Tuning a minibinder against a cell wall binding repeat protein

The starting design is a helical minibinder of 79 residues that rests its first and third helices against the strands and loops of its target, a cell wall binding repeat-containing protein from Alphaproteobacteria.

Target sequence: MANAIWYYNRNGEPAFYRDGDNAYRHGKRLYWISGGNWYSNASGAARRELYESGKWLFDNSGTGQFYRS

Starting binder sequence: SKKQLEIMKDAMVDAFKEIFDPELAKRLEKEAKKKFEKLAKKMSSSPESQRKAFREMVDFMNNLYKKGMAEKKAKEANQ

Co-folded model of the target and the binder:
Amino acid sequence: MANAIWYYNRNGEPAFYRDGDNAYRHGKRLYWISGGNWYSNASGAARRELYESGKWLFDNSGTGQFYRS
Amino acid sequence: SKKQLEIMKDAMVDAFKEIFDPELAKRLEKEAKKKFEKLAKKMSSSPESQRKAFREMVDFMNNLYKKGMAEKKAKEANQ
């Protein structure tokens, strides 16, 4: 199965990790992932929070927020 | 650290290669490499120096991405 993949914030610090189609911090799911899009259900409905291109995650305004190796 | 800064740069270069045509992606990669080398040379081991270098690199890379997107949109509008 997929290995955990760590993502880093813009200061180079670990932010969360991906395991399969979910991303977690401190054991809590922050995002679920489909088709390169990262969603949350914080508002009670699926909302894309980030999209992945290459090894960077961008917010919906097109600003790169996180990256992986 | 310098290695982590390089990883950050390489991750965005991968995004350039996915989004932009090869000629544009190569130009943006060259600019990214030059900025990385400049920041890596002046970055010290202090937390403040590293934070500043990361901030400058991230801002530079995001500006490159925006420039590339503007060029891409302009090219598409002329076709």

Along helix 1, the binder's Gln4, Ile7, Met8, Ala11, Met12 and Ala15 cover an aromatic surface formed by the target's Tyr8, Trp56, Phe58 and Tyr67, while binder Asp14 and Glu18 meet the target's Ser53 to Lys55. From helix 3, Phe54 and Val58 lean on the target loop from Arg10 to Gly12, and Asn62 and Tyr65 hydrogen-bond to target Gly64 and Tyr51, respectively.

All structures and binding changes here come from a model's assessment of each interface, not from measurement. Each design is built on and compared with the template, meaning the best design so far.

Problem: What happens when the starting design takes M8S in helix 1, with F54W and N62F in helix 3?

Solution: Predicted affinity decreases sharply, and the model cannot place the binder reliably. Serine is probably too short to cover target Trp56 and Tyr67 as Met8 does, and phenylalanine lacks the hydrogen-bonding amide of Asn62. No single swap can be blamed.

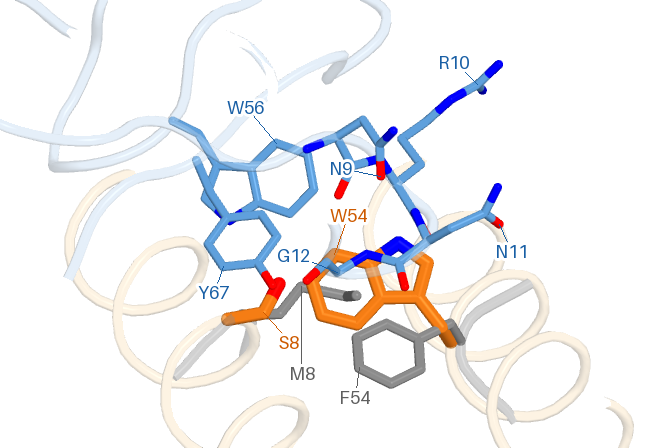
F54W and M8S, overlaid on the earlier pose near target Arg10, Asn11, Trp56 and Tyr67, with old side chains gray, new ones orange and target residues blue. These views use one predicted model apiece and draw its polar contacts as dashes; a bond that most other predictions lack is treated as absent in the text.

Problem: How does the binder fare with Q4Y, early in helix 1, and N62G?

Solution: It underperforms badly in silico and has no dependable pose. Gln4 hydrogen-bonds to target Tyr67 in a spot that may not suit a rigid ring, while glycine removes the side chain facing target Gly64 and could loosen helix 3.

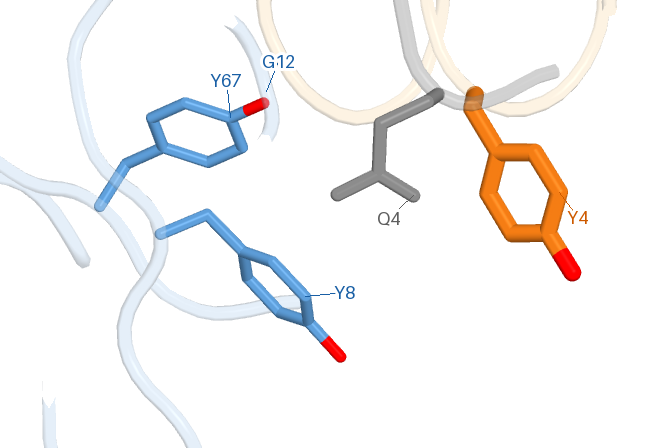
Q4Y beside target Tyr8, Gly12 and Tyr67.

Problem: What do the branched side chains of M8I, M12L and N62T do?

Solution: They are predicted to be very harmful together, leaving the binder's placement uncertain. The flexible methionines may mould to target Trp56 and its aromatic neighbours better than this pair does, but losing Asn62 could equally be responsible.

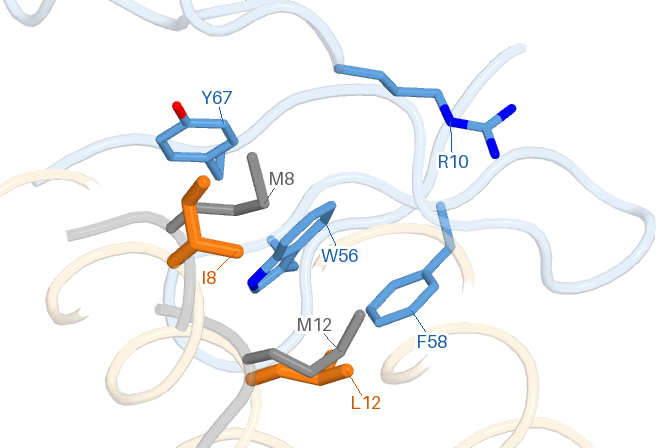
M8I and M12L with target Trp56, Phe58 and Tyr67.

Problem: What follows from A15T alone, in helix 1?

Solution: Predicted affinity increases greatly, and this design becomes the template. Like alanine, Thr15 sits against target Ser53 and Phe58, but it adds a hydrogen bond to the Ser53 backbone. Having both a methyl and a hydroxyl plausibly suits this boundary between a ring and a polar strand edge, outweighing the loss of some nearby packing.

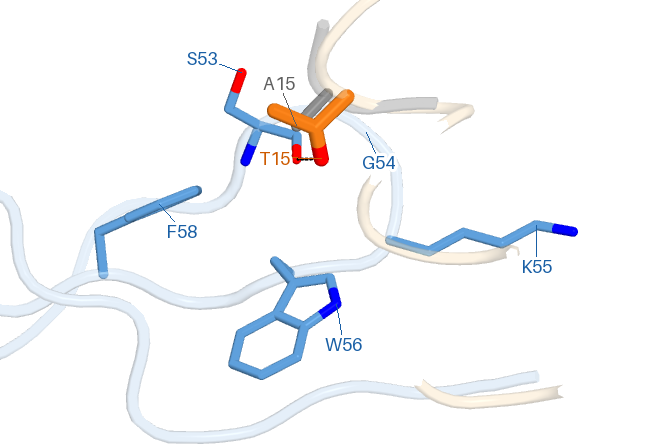
A15T with target Ser53, Gly54 and Phe58.

Problem: With Thr15 in place, what is the effect of F54A in helix 3?

Solution: Predicted affinity is lower. The ring touches target Asn11 and Gly12, whereas alanine reaches only Asn11. Binder Met8 also parts from target Arg10, and binder Ala11 from target Tyr67. New contacts, including a salt bridge from binder Asp59 to Arg10, apparently do not compensate.

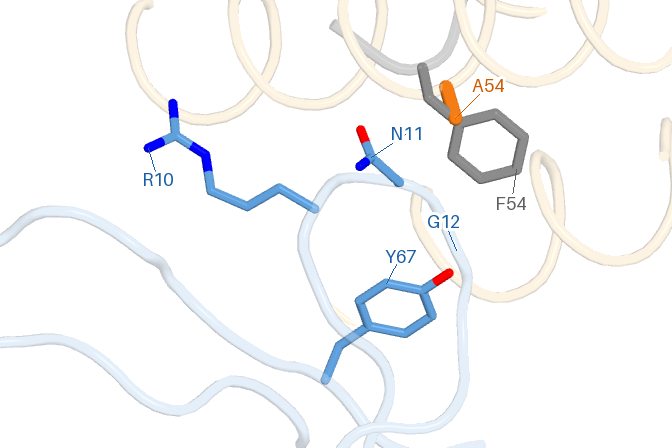
F54A beside target Asn11, Gly12 and Tyr67.

Problem: How do E18S in helix 1 and F54Y and V58E in helix 3 work together?

Solution: The set is predicted to be strongly harmful, and no trustworthy pose emerges. Serine may fall short of the target Gly54 backbone, which Glu18 bonds to. A glutamate at binder position 58 could in principle pair with target Arg10, but nothing here shows that it does.

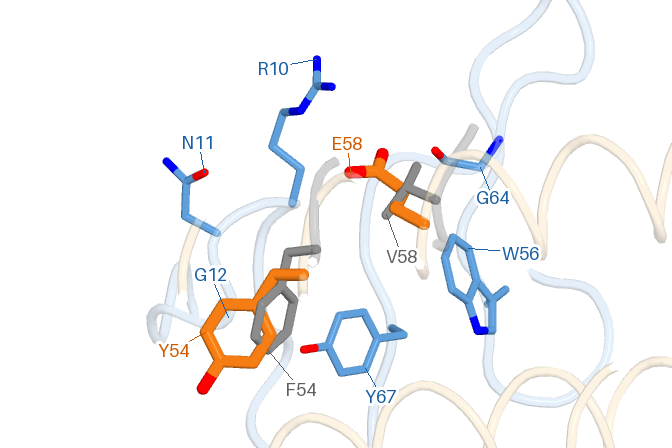
F54Y and V58E with target Arg10, Asn11, Gly12 and Trp56.

Problem: What comes of combining D14E in helix 1 with F54A and V58A?

Solution: This design outperforms the template in silico, and all three swaps carry forward. Glu14 still touches target Lys55, though without the salt bridge, and the alanines still meet target Asn11 and Arg10. Binder Arg55 gains a backbone-to-backbone hydrogen bond with Arg10 and a hydrogen bond to Asn11. Smaller side chains may let helix 3 settle against the loop, although F54A alone was unfavorable.

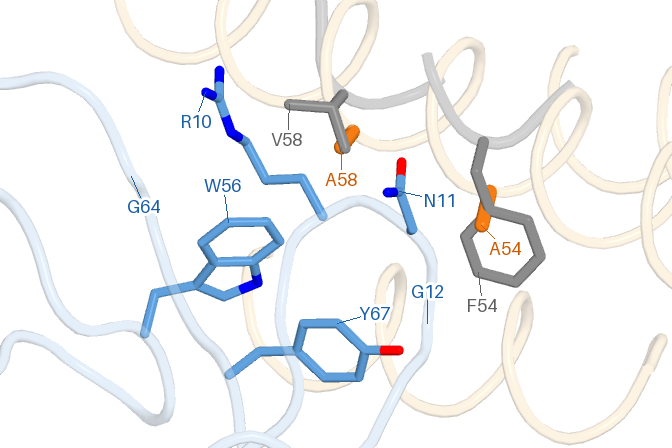
F54A and V58A with target Arg10, Asn11, Gly12 and Trp56.

Problem: How does the new template respond to A11L and T15N, both in helix 1?

Solution: Predicted affinity is far lower, with no reliable docking. Ala11 lies close enough to target Lys55 for their backbones to hydrogen-bond, so leucine may not fit. Asparagine also gives up the compact shape of Thr15.

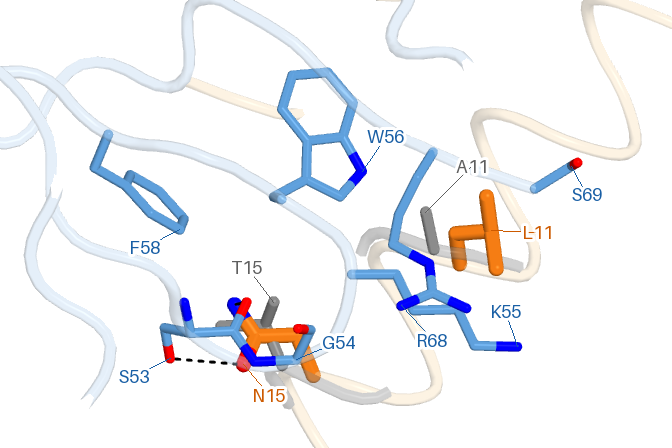
T15N and A11L near target Ser53, Lys55, Trp56 and Phe58.

Problem: What about Q4D in helix 1 together with R55K in helix 3?

Solution: The pair is predicted to be harmful. Gln4 nestles among target Tyr8, Gly12 and Tyr67, but the shorter aspartate only grazes Tyr67. Binder Lys55 keeps arginine's charge yet loses its hydrogen bonds to target Arg10 and Asn11. Either loss could explain the result.

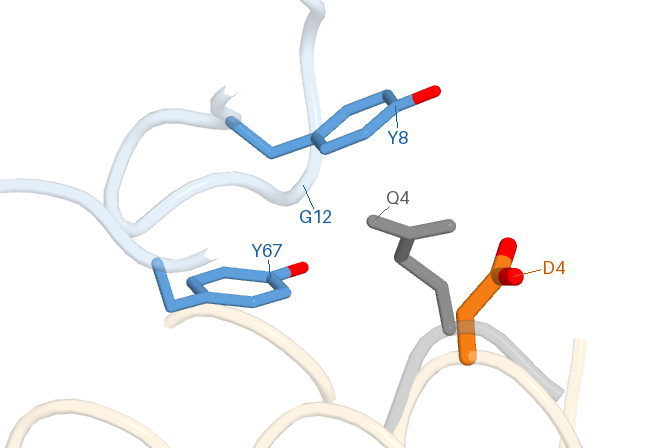
Q4D beside target Tyr8, Gly12 and Tyr67.

Problem: Does P47K, near the start of helix 3, change anything?

Solution: It is predicted to be harmless, with no clear gain, so the template keeps proline. Neither residue makes lasting contact with the target. A salt bridge appears between binder Arg51 and target Glu13, to no evident benefit.

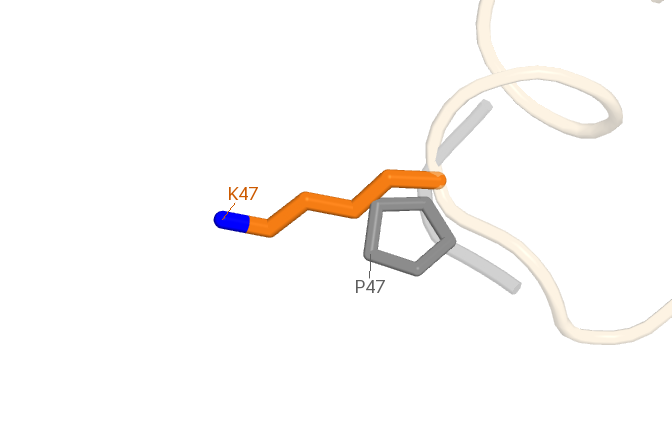
P47K, with no target residue near enough to draw.

Problem: What results from E14D in helix 1 plus Y65F and K66Q in helix 3?

Solution: The design underperforms in silico. Asp14 regains the salt bridge to target Lys55, Phe65 meets target Phe58 as tyrosine does, and Gln66 adds a hydrogen bond to the target Gly62 backbone. These contacts do not explain the decline.

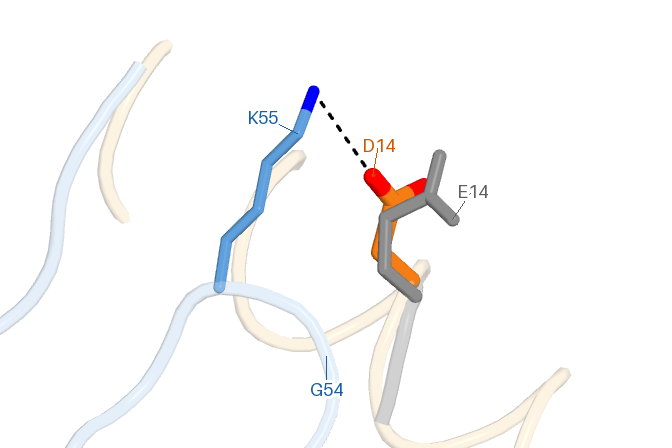
E14D beside target Gly54 and Lys55.

Problem: Where do Q4R, M8L and K66R leave the binder?

Solution: Predicted affinity is essentially unchanged, and the template stays. Arg4 still lies against target Tyr8 and Tyr67, with its hydrogen bond going to the target Gly12 backbone. Leu8 reproduces methionine's contacts with target Trp56 and Tyr67, and Arg66, like lysine, only skims target Thr63. The replacements seem to do equivalent jobs.

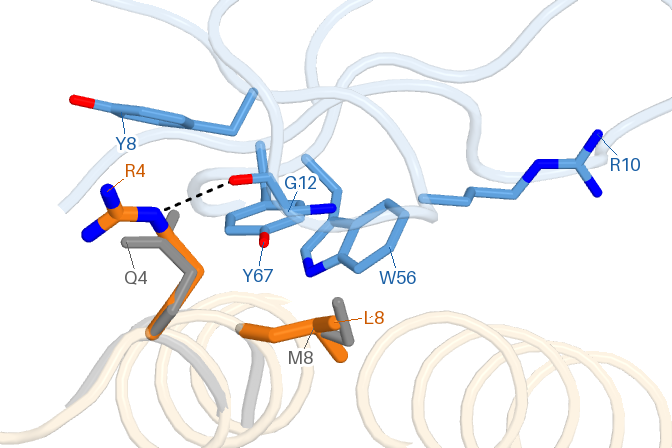
Q4R and M8L with target Tyr8, Gly12, Trp56 and Tyr67.

Problem: What if A58V alone restores the original valine in helix 3?

Solution: Predicted affinity decreases steeply. Valine touches target Trp56 as well as Arg10, but the backbone hydrogen bond between binder Arg55 and Arg10 disappears. Its bulk probably props the helix away from the loop, suggesting that Ala58 matters in this template because it is small.

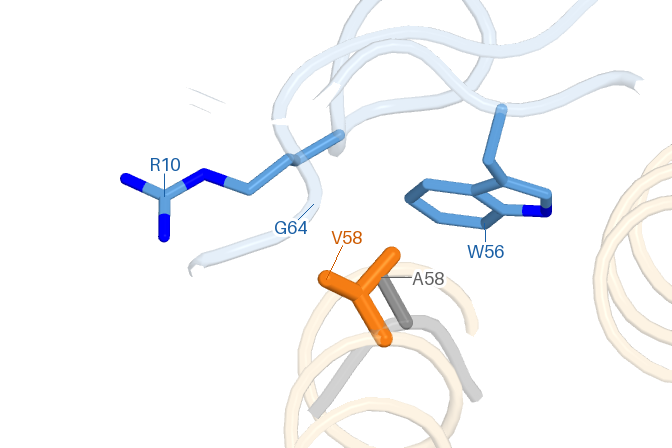
A58V among target Arg10, Trp56 and Gly64.

Problem: How does A11I, in helix 1, fare by itself?

Solution: It is predicted to be very harmful, and the model finds no convincing placement. Here the effect belongs to one position. A branched side chain likely prevents the close approach that lets Ala11 bond to the target Lys55 backbone.

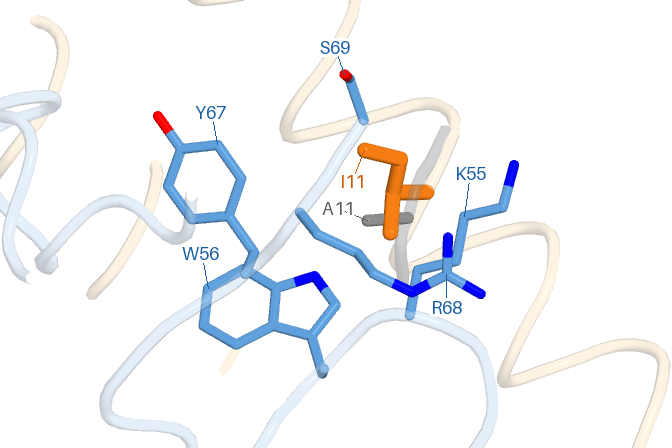
A11I near target Lys55, Trp56 and Tyr67.

Problem: What happens when A11K joins R51I and N62V in helix 3?

Solution: The design underperforms severely in silico, and its pose is unresolved. Lysine may crowd the site beside target Lys55 while bringing a like charge. The other swaps replace residues that meet target Asn11 and Gly64, so the cause may be shared.

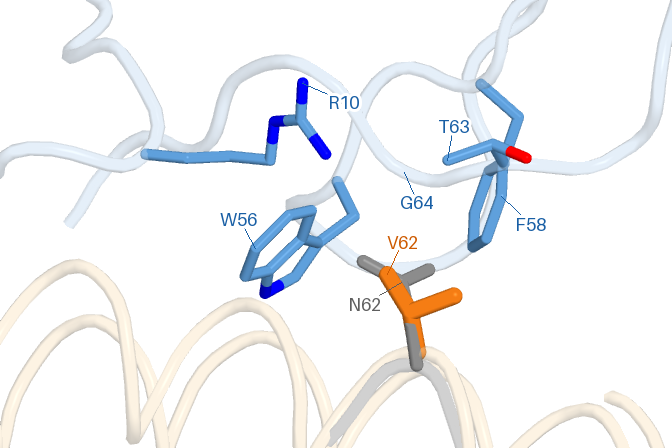
N62V, overlaid on the earlier pose near target Trp56, Phe58, Thr63 and Gly64.

Problem: What is the effect of A25V in helix 2 with Y65N in helix 3?

Solution: The pair is predicted to be helpful, and both swaps enter the template. Binder position 25 has no stable target contact before or after. Asn65 merely brushes target Phe58 and Gly62, where tyrosine rested against Phe58. The contacts do not account for the gain, and neither swap can take sole credit.

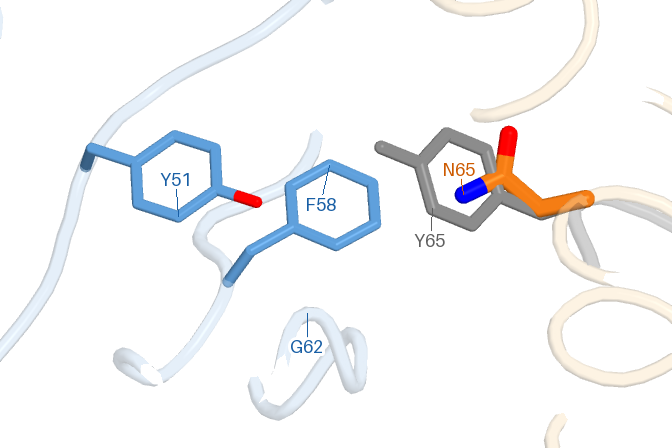
Y65N with target Tyr51, Phe58 and Gly62.

Problem: How does helix 1 take I7M, A11E and E18L?

Solution: Predicted affinity is much lower. Met7 adds contact with target Tyr8, but Glu11 loses the backbone bond to target Lys55, and Leu18 cannot make glutamate's hydrogen bonds to target Ser53 and Gly54. Binder Glu14 also loses its packing, suggesting that the hold on this whole turn loosens.

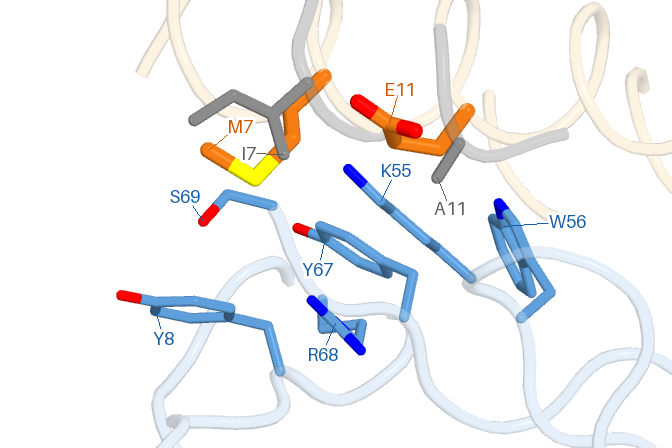
A11E and I7M near target Tyr8, Lys55, Tyr67 and Ser69.

Problem: What do E14M and E18V in helix 1 do alongside A54E in helix 3?

Solution: Together they are predicted to be strongly harmful. Met14 keeps contact with target Lys55 but not Gly54, Val18 forfeits glutamate's hydrogen bonds, and binder Ala11 loses its backbone bond. Glu54 gains a hydrogen bond to target Tyr67, seemingly too little to offset the losses along helix 1.

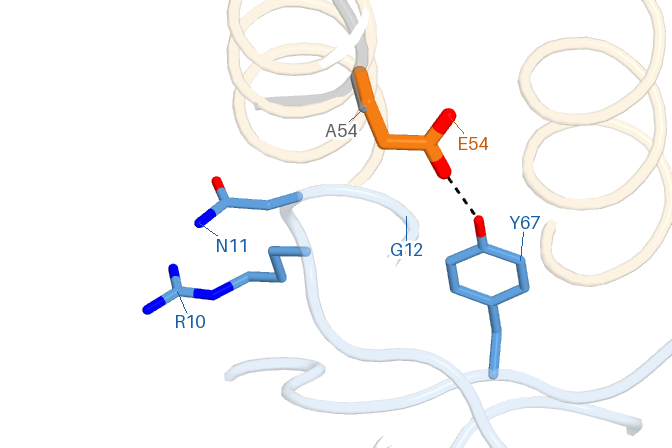
A54E beside target Asn11, Gly12 and Tyr67.

Problem: How does T15N in helix 1 fare with N65E in helix 3?

Solution: Predicted affinity decreases. Asn15 still touches target Ser53 and Phe58, but bonds to the serine's side chain in place of its backbone. Glu65 loses the faint contact with Phe58. Either change may matter, and new salt bridges to target Lys55 and Arg10 do not rescue the design.

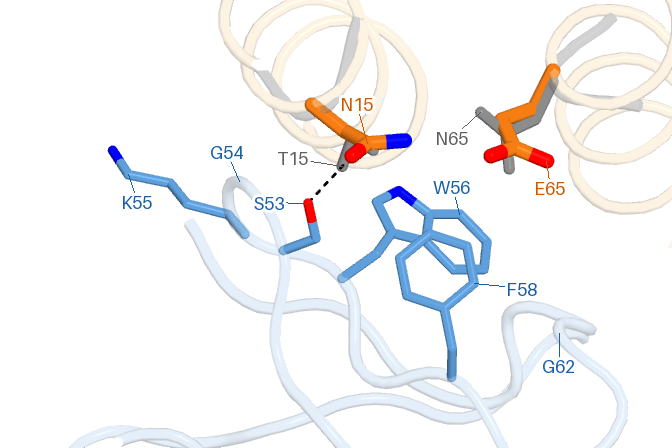
T15N and N65E with target Ser53, Phe58 and Gly62.

The best design overall carries D14E, A15T, A25V, F54A, V58A and Y65N. Its predicted affinity is far higher than that of the start, and its interface is modelled with confidence.

Final binder sequence: SKKQLEIMKDAMVETFKEIFDPELVKRLEKEAKKKFEKLAKKMSSSPESQRKAAREMADFMNNLNKKGMAEKKAKEANQ

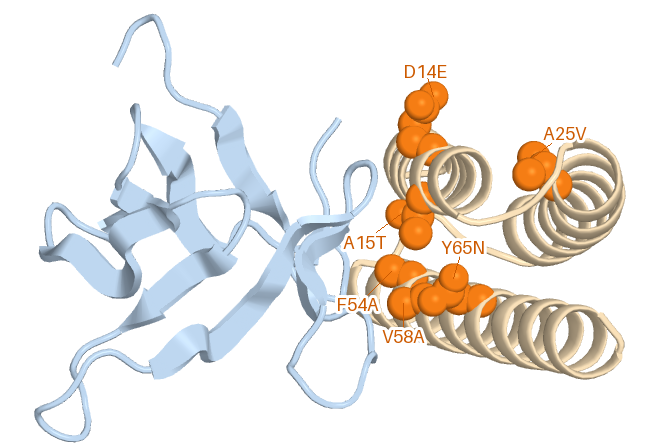
The whole final complex, with the target pale blue, the binder pale orange and side chains that differ from the start as orange spheres.

Against this target, the predictions favor helices that lie close enough to hydrogen-bond with its backbone. The clearest evidence, from single swaps, supports threonine at binder position 15 to engage target Ser53, and alanine at positions 11 and 58, apparently to let the backbones meet at target Lys55 and Arg10. Alanine at binder position 54 is favored only in combination with Glu14 and Ala58.

Less directly, they favor hydrophobic side chains at binder positions 7, 8 and 12 over the target's aromatic surface, with methionine or leucine at 8. Around these belong polar binder residues with suitable reach: glutamine or arginine at 4, Glu18 for target Ser53 and Gly54, Arg55 for target Arg10 and Asn11, and Asn62 for target Gly64. The predictions argue against bulk at binder positions 11 and 58, against stripping the polar groups from 18 and 62, and against assuming that an extra salt bridge makes a better design.